# Substitutions in a minibinder against an OmpR/PhoB-type domain protein

The starting design was a 66-residue, three-helix minibinder set against an OmpR/PhoB-type domain-containing protein from the Terrabacteria group. All structures and effects on binding were computed predictions, and none was measured.

Target: MSEKNVLFMARTTRFHDFARTLTSTMGVEVYAATPDSPNATHDFDLLILDVDGLRNDRLDHIAKWLDGRGSIPMLLIADEDALASLRIPSRARVDFICSGATELELEIRARRLMGEEDPFAGDDILTVDGMTINLATYQVYLDDEPVDLTLMEYSLLSFLATHPNRAYSREVLLHRVWGFEYCGGTRTVDVHIRRIRSKIGPQIAAHITTVRGVGYLFKE

Starting design: QPPEVKLTPELARRIRRYMARLKTEAEYRRGLARLQRKRAASTDPNQKGVYQLMITRIEEKLEKLQ

The two are predicted to dock like this:
């Protein structure tokens, strides 16, 4: 029941023994990946990212990739120089440690990030520019002001935003968002997209891309 | 007729309360089946929409557990 997986992302191997210690102290499985092409063959409960050699655009890309996979916490390994030059992602569940940190500090921070979060409660937050979607409370904010959505507007927006960079036909959207037995036409999807775009404003609406002859996608 | 219900704070709290009960993969799968039956039995388009939102969220969580 309490088996946890950790994805360790680094350009170098200098912290492999460090991350492997987590297996013995916390009973977690640790998998490795490269920050240059984020990919995971297993689900995971924590991302540990060594920021050595990364610039802001790569860090932002990784953070967006992680946000697309749900409310997974991130622990950054970063020296003072990196902290001074990097923009730490503005997300609910991030922390950092220095590269000189002890195994005990790593364990404490990792436990805090993983152990305080019920995967069924609380912190599923998507942020797109000035828009925030809280998937656990079903609330949408634009520049910290609530956005009044109907049930189906929220359902369509949240579905697209949780499946970014993937084009969905109107028929698939109708089935996934309205349900398999829904009798309305696919124009219902178009009407709701138009309403959503009007409510979230042109900057955020540009993320909802019409793909001619295909349907819609949410572009990160 | 398509659902037009506003997603009020009260409706959101009811959905959250139901979802918070589900902890394990088995509970998600039983909850999914139950909601699918309730949606099929309902004649109210607004209630069908609520069930569908919950179904979609459970399906997403089951994908992550796999």
């Amino acid at each position: 029941m309490s088996e946890k997986n950790v994805l360790f992302m680094a350009r170098t191997t200098r912290f492999h023994d460090f991350a492997r210690t987590l297996t013995s102290t916390m009973g977690v499985e640790v998998y490795a990946a490269t920050p240059d092409s984020p990919n995971a063959t297993h689900d995971f409960d924590l991302l540990i990212l060594d920021v050595d050699g990364l610039r802001n655009d790569r860090l932002d890309h990784i953070a967006k990739w992680l946000d697309g996979r749900g409310s997974i916490p991130m622990l950054l390994i970063a020296d003072e120089d990196a902290l001074a030059s990097l923009r730490i992602p503005s997300r609910a569940r991030v922390d950092f440690i220095c590269s000189g940190a002890t195994e005990l500090e790593l364990e404490i921070r990792a436990r805090r990030l993983m152990g305080e979060e019920d995967p069924f409660a609380g912190d599923d937050i998507l942020t797109v520019d000035g828009m925030t979607i809280n998937l656990a409370t079903y609330q949408v904010y634009l520049d910290d002001e609530p956005v009044d959505l109907t049930l189906m507007e929220y359902s369509l927006l949240s579905f697209l935003a949780t499946h970014p960079n993937r084009a969905y036909s109107r028929e698939v959207l109708l089935h996934r968002v309205w349900g398999f037995e829904y009798c309305g036409g696919t124009r219902t999807v178009d009407v709701h997209i138009r309403r959503i775009r009007s409510k979230i404003g042109p900057q955020i609406a540009a993320h909802i891309t019409t793909v001619r002859g295909v349907g819609y996608l949410f572009k990160e | 007729q398509p659902p037009e219900v506003k997603l009020t704070p009260e409706l959101a709290r009811r959905i959250r309360r139901y979802m918070a009960r589900l902890k394990t993969e088995a509970e998600y799968r039983r909850g999914l089946a139950r909601l699918q039956r309730k949606r099929a039995a309902s004649t109210d388009p607004n209630q069908k929409g609520v069930y569908q939102l919950m179904i979609t969220r459970i399906e997403e969580k089951l994908e992550k557990l796999q």

In the binder's N-terminal loop, V5 and L7 formed backbone hydrogen bonds with target L151 and L149, while E4 and K6 formed salt bridges with target R195 and D148. Binder L7, A12, I15, V50 and L53 covered a hydrophobic patch around target Y138, L151 and Y154. Along helix 3, binder Q52 and T56 hydrogen-bonded to the backbone of target R176, and binder R57 paired with target D124. From helix 2, binder Y28 lay against target F120.

Each mutant was made from, and compared with, the incumbent, the best design up to that point.

## 1. L22V

Binder L22, in a loop, had no persistent contact with the target. L22V left a much weaker predicted binder and was dropped. The mutant could not be placed reliably on the target. Interface contacts did not explain this, although a shorter, β-branched side chain may have disturbed the binder's own fold.

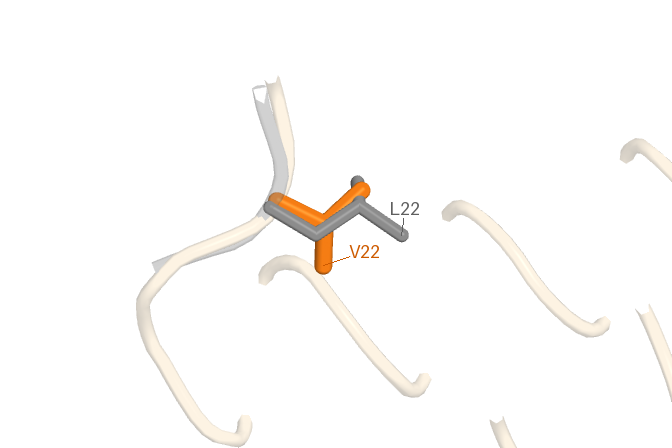
Binder substitution L22V, with the old side chain gray and the new one orange; target residues, blue in these close-ups, are too distant to appear here. These views use one predicted model apiece and draw its polar contacts as dashes; only those that persist from model to model count as bonds in the text.

## 2. T24I, G49W and Q52Y

Binder loop residue T24 grazed target F120. In helix 3, G49 grazed target L151 and M152, while Q52 hydrogen-bonded to the target R176 backbone and lay against W178 and G179. With T24I, G49W and Q52Y, the binder was predicted to grip the target far worse, and the incumbent stood. No dependable binding mode emerged. Two new aromatic rings may have crowded the face of helix 3, but no single substitution could be blamed.

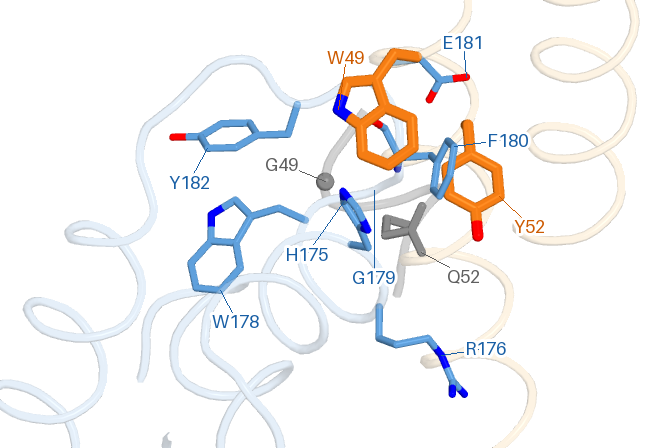
Binder substitutions Q52Y and G49W near target R176, W178, G179 and Y182.

## 3. L22Q

This mutant replaced the same non-contacting loop leucine with a polar residue. Checked in silico, L22Q looked like a downgrade and was not kept. Q22 also stayed clear of the target, although binder R39 gained a hydrogen bond to the target W178 backbone. Taken with L22V, this suggested that leucine helped to hold the binder in shape.

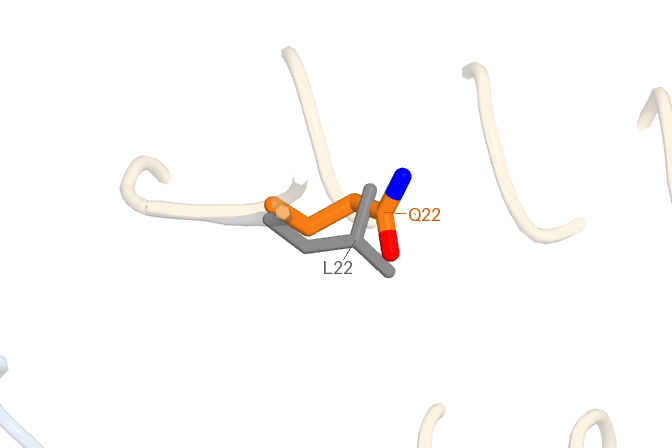
Binder substitution L22Q, with no target residue near enough to be drawn.

## 4. K64D

Binder K64, near the end of helix 3, had no lasting target contact. When introduced into the binder, K64D severely impaired predicted binding and was discarded. The modelled placement became uncertain. No lost contact accounted for this, but aspartate forms helices poorly and might have been repelled by the target's acidic surface.

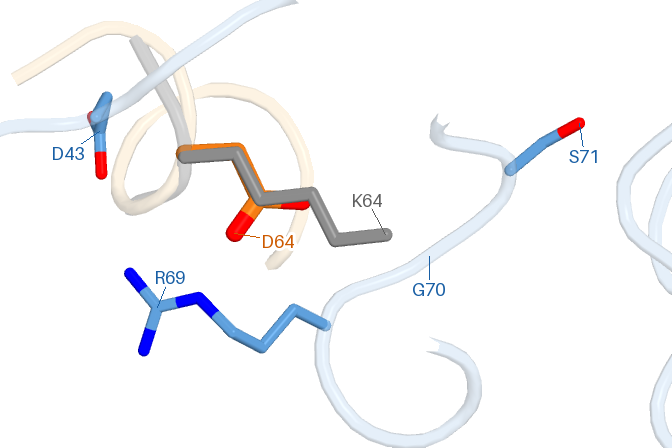
Binder substitution K64D, drawn with target D43, R69, G70 and S71.

## 5. K6M

Binder K6, in the N-terminal loop, formed a salt bridge with target D148. K6M left a stronger predicted binder, which became the incumbent. M6 lay along target D148, L149 and T150. Elsewhere, binder R39 and K48 gained contacts with target E181, the latter a salt bridge, and binder E60 met target T162, while binder A12 lost its packing with target Y138. A long nonpolar side chain probably covered this stretch better than a charged one, beside the backbone pairing of the two chains.

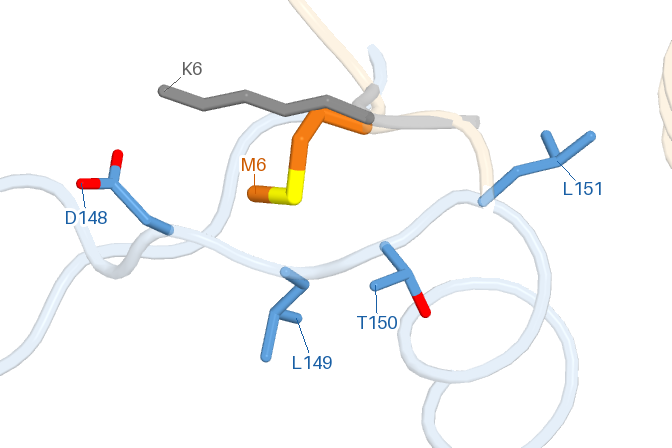
Binder substitution K6M beside target D148, L149, T150 and L151.

## 6. M6N

Binder M6 rested against target D148, L149 and T150. With M6N, the modelled grip on the target was far worse, so methionine stayed. No credible complex was obtained. Short, polar asparagine presumably could not supply the nonpolar surface offered by methionine or, in part, by the aliphatic stem of lysine.

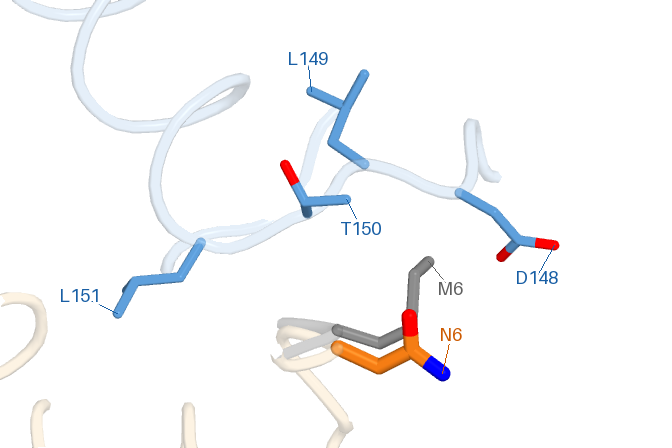
Binder substitution M6N beside target D148, L149, T150 and L151.

## 7. V50M

Binder V50, in helix 3, sat against target L151. Checked in silico, V50M looked like a wash, and valine was retained. M50 only brushed L151, and binder R39 lost its packing with target E181. The longer hydrophobic side chain appeared to be tolerated without finding more surface to cover.

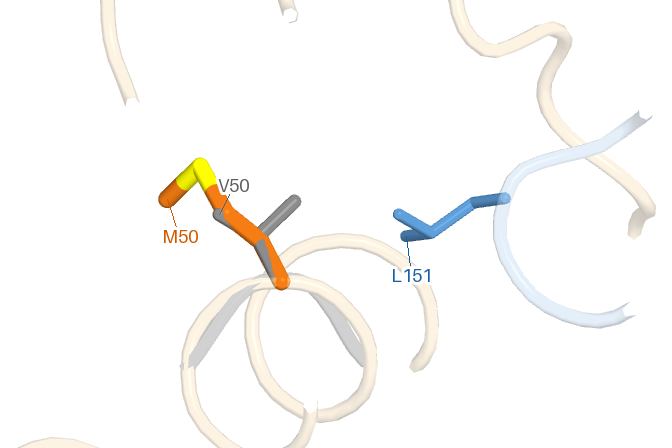
Binder substitution V50M next to target L151.

## 8. K61H

Binder K61, in helix 3, leaned on target F120. When introduced, K61H greatly impaired computed binding and was rejected. H61 touched both target P119 and F120, but binder T56 lost contact with target F159, and binder E60 its packing with target T162. The ring may have nudged helix 3 out of position, and it also removed a positive charge from an acidic neighborhood.

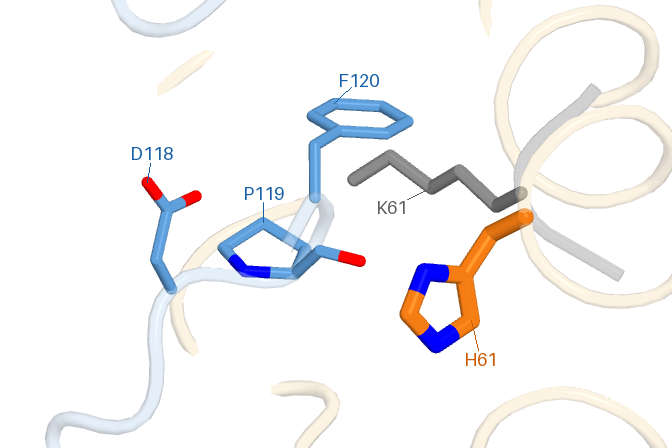
Binder substitution K61H near target D118, P119 and F120.

## 9. E60S

Binder E60, in helix 3, hydrogen-bonded to target T162 and lay against T162 and H163. E60S left a binder predicted to be stronger, and it became the incumbent. S60 made only glancing contact with target F159, H163 and R176. Binder P2 gained contact with target T188, and binder R21 with target D43 and the F44 backbone, while binder R39 lost its packing with target E181. Since serine contributed little directly, the benefit may have come from removing glutamate's charge.

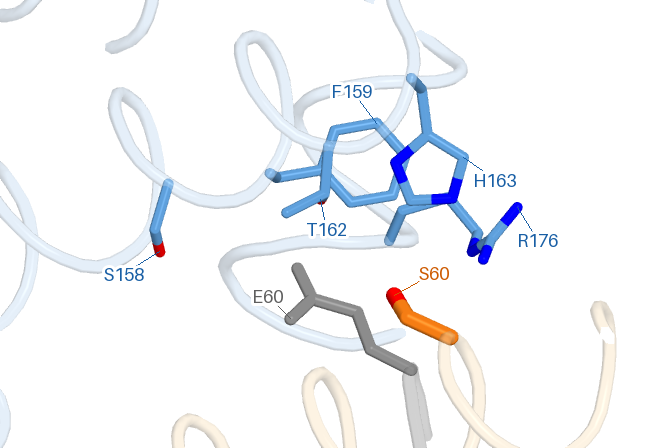
Binder substitution E60S among target F159, T162, H163 and R176.

## 10. E27R

Binder E27, in helix 2, lay against target S71 and hydrogen-bonded to its side chain and backbone. With E27R, the binder was expected to grip far worse, and glutamate was kept. The mutant found no well-defined position on the target. Replacing a hydrogen-bond acceptor with a bulky, positive donor probably broke the link to S71.

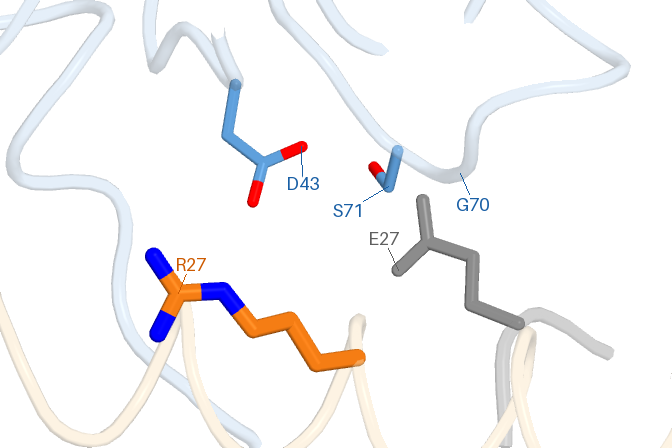
Binder substitution E27R near target D43, G70 and S71.

## 11. M6K, L53K and S60N

Binder M6 covered target D148 to T150. In helix 3, L53 nestled among target Y138, L151, Y154 and S155, and S60 skimmed target F159, H163 and R176. Checked in silico, M6K, L53K and S60N together looked like a major downgrade and were dropped. The arrangement of the complex was left in doubt. M6K reversed an earlier gain, and L53K put a charge into the hydrophobic patch. The latter was plausibly costly, but its effect was not isolated.

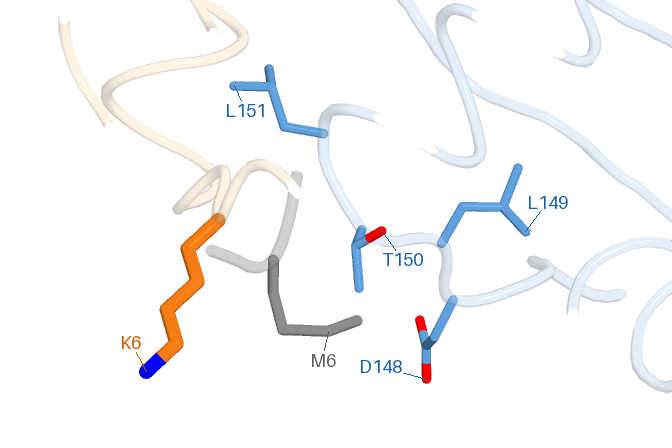
Binder substitution M6K beside target D148, L149, T150 and L151.

## 12. T56L

Binder T56, in helix 3, hydrogen-bonded to the backbone of target R176. When introduced, T56L had essentially no effect on predicted binding, so threonine remained. L56 fitted against target F159, R176 and V177, while binder P2 lost contact with target T188. The added nonpolar contact apparently offset the lost hydrogen bond.

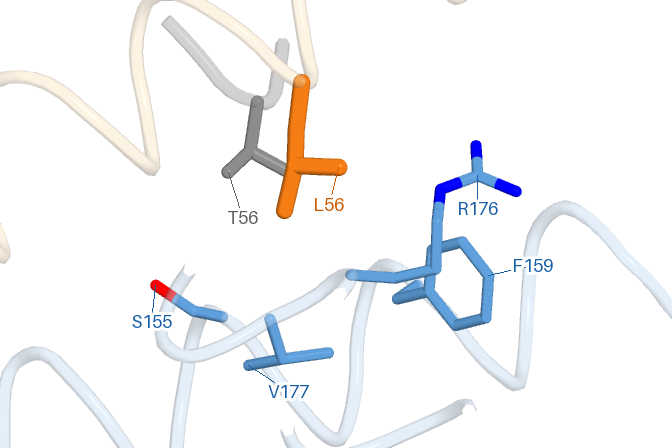
Binder substitution T56L among target S155, F159, R176 and V177.

## 13. P2T, L11P and Y28N

Binder P2, in the N-terminal loop, rested on target W178, Y182, T188 and H192. L11, in helix 1, grazed target L151, and Y28, in helix 2, hydrogen-bonded to target D118 and lay against F120. P2T, L11P and Y28N left a far weaker predicted binder, and none was carried forward. No trustworthy placement was found. Proline may have distorted helix 1, and asparagine lacked the ring that had met F120, but these effects could not be separated.

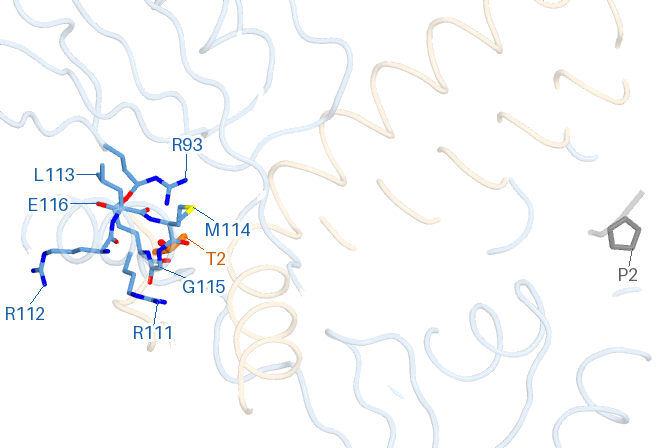
Binder substitution P2T, drawn with target R93, R111, R112 and E116.

## 14. P2E, A12R and S60Y

Binder P2 touched target W178, Y182, T188 and H192. A12, in helix 1, skimmed target T137 and Y138, and S60 lightly met target F159, H163 and R176. With P2E, A12R and S60Y, the binder was predicted to grip better and became the incumbent.

Binder E2 lay against target Y182 and hydrogen-bonded to H192, R12 extended over target Y138 and Q139, and Y60 rested on target T162. Binder R57 gained a hydrogen bond to the target L135 backbone. Binder E4, R21 and L53 lost their respective contacts with target R195, D43 and Y138. The longer side chains at 12 and 60 may have filled gaps, with position 60 still uncharged, but the gain could be credited only to the set.

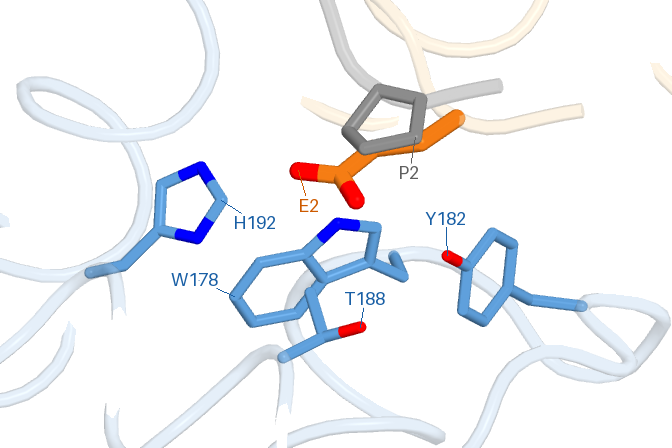
Binder substitution P2E near target W178, Y182, T188 and H192.

## 15. K64R

Binder K64, in helix 3, now lay against target D123. Checked in silico, K64R looked about even, and lysine was retained. R64 formed a salt bridge with D123, but binder K61 lost its own with target D124. One ion pair seemed to have been traded for another.

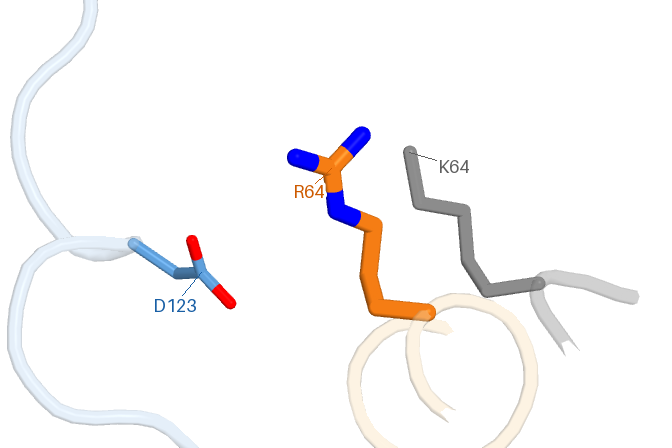
Binder substitution K64R next to target D123.

## What the predictions favored

The best design was mutant 14, which carried P2E, K6M, A12R and E60Y relative to the start. It was predicted to bind far better than the starting design, with a confidently modelled interface.

Final design: QEPEVMLTPELRRRIRRYMARLKTEAEYRRGLARLQRKRAASTDPNQKGVYQLMITRIEYKLEKLQ

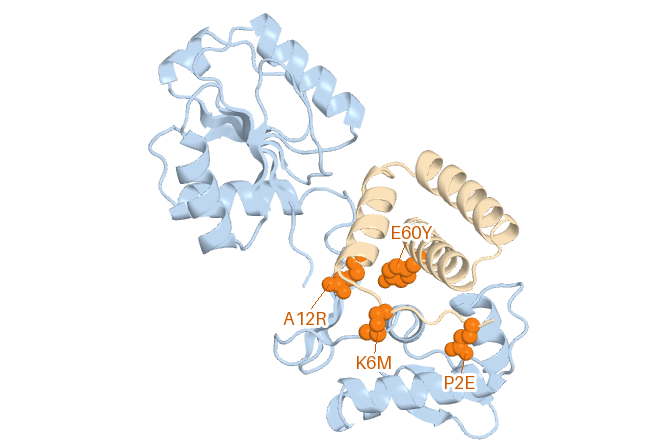
The final complex, with the target pale blue, the binder pale orange and the side chains that differ from the start as orange spheres.

The predictions favored an N-terminal loop paired with the backbone of target L149 and L151 through binder positions 5 and 7, with long, nonpolar methionine at 6. Binder L7, I15, V50 and L53 covered the patch around target Y138, L151 and Y154, while binder Q52 and T56 held the target R176 backbone. Methionine at 50 and leucine at 56 were tolerated.

Basic side chains at binder positions 57, 61 and 64 suited the target's acidic loop around D118, D123 and D124, and binder Y28 met target F120 in the same loop. Position 60 did better with serine than with glutamate, and tyrosine there was favored in combination with E2 and R12.

The predictions argued against asparagine at binder position 6, arginine at 27, histidine at 61, aspartate at 64, and valine or glutamine at 22, even though L22 made no steady target contact. Aromatics at 49 and 52, lysine at 53, proline at 11 and asparagine at 28 also warranted caution, although each was tested only alongside other substitutions.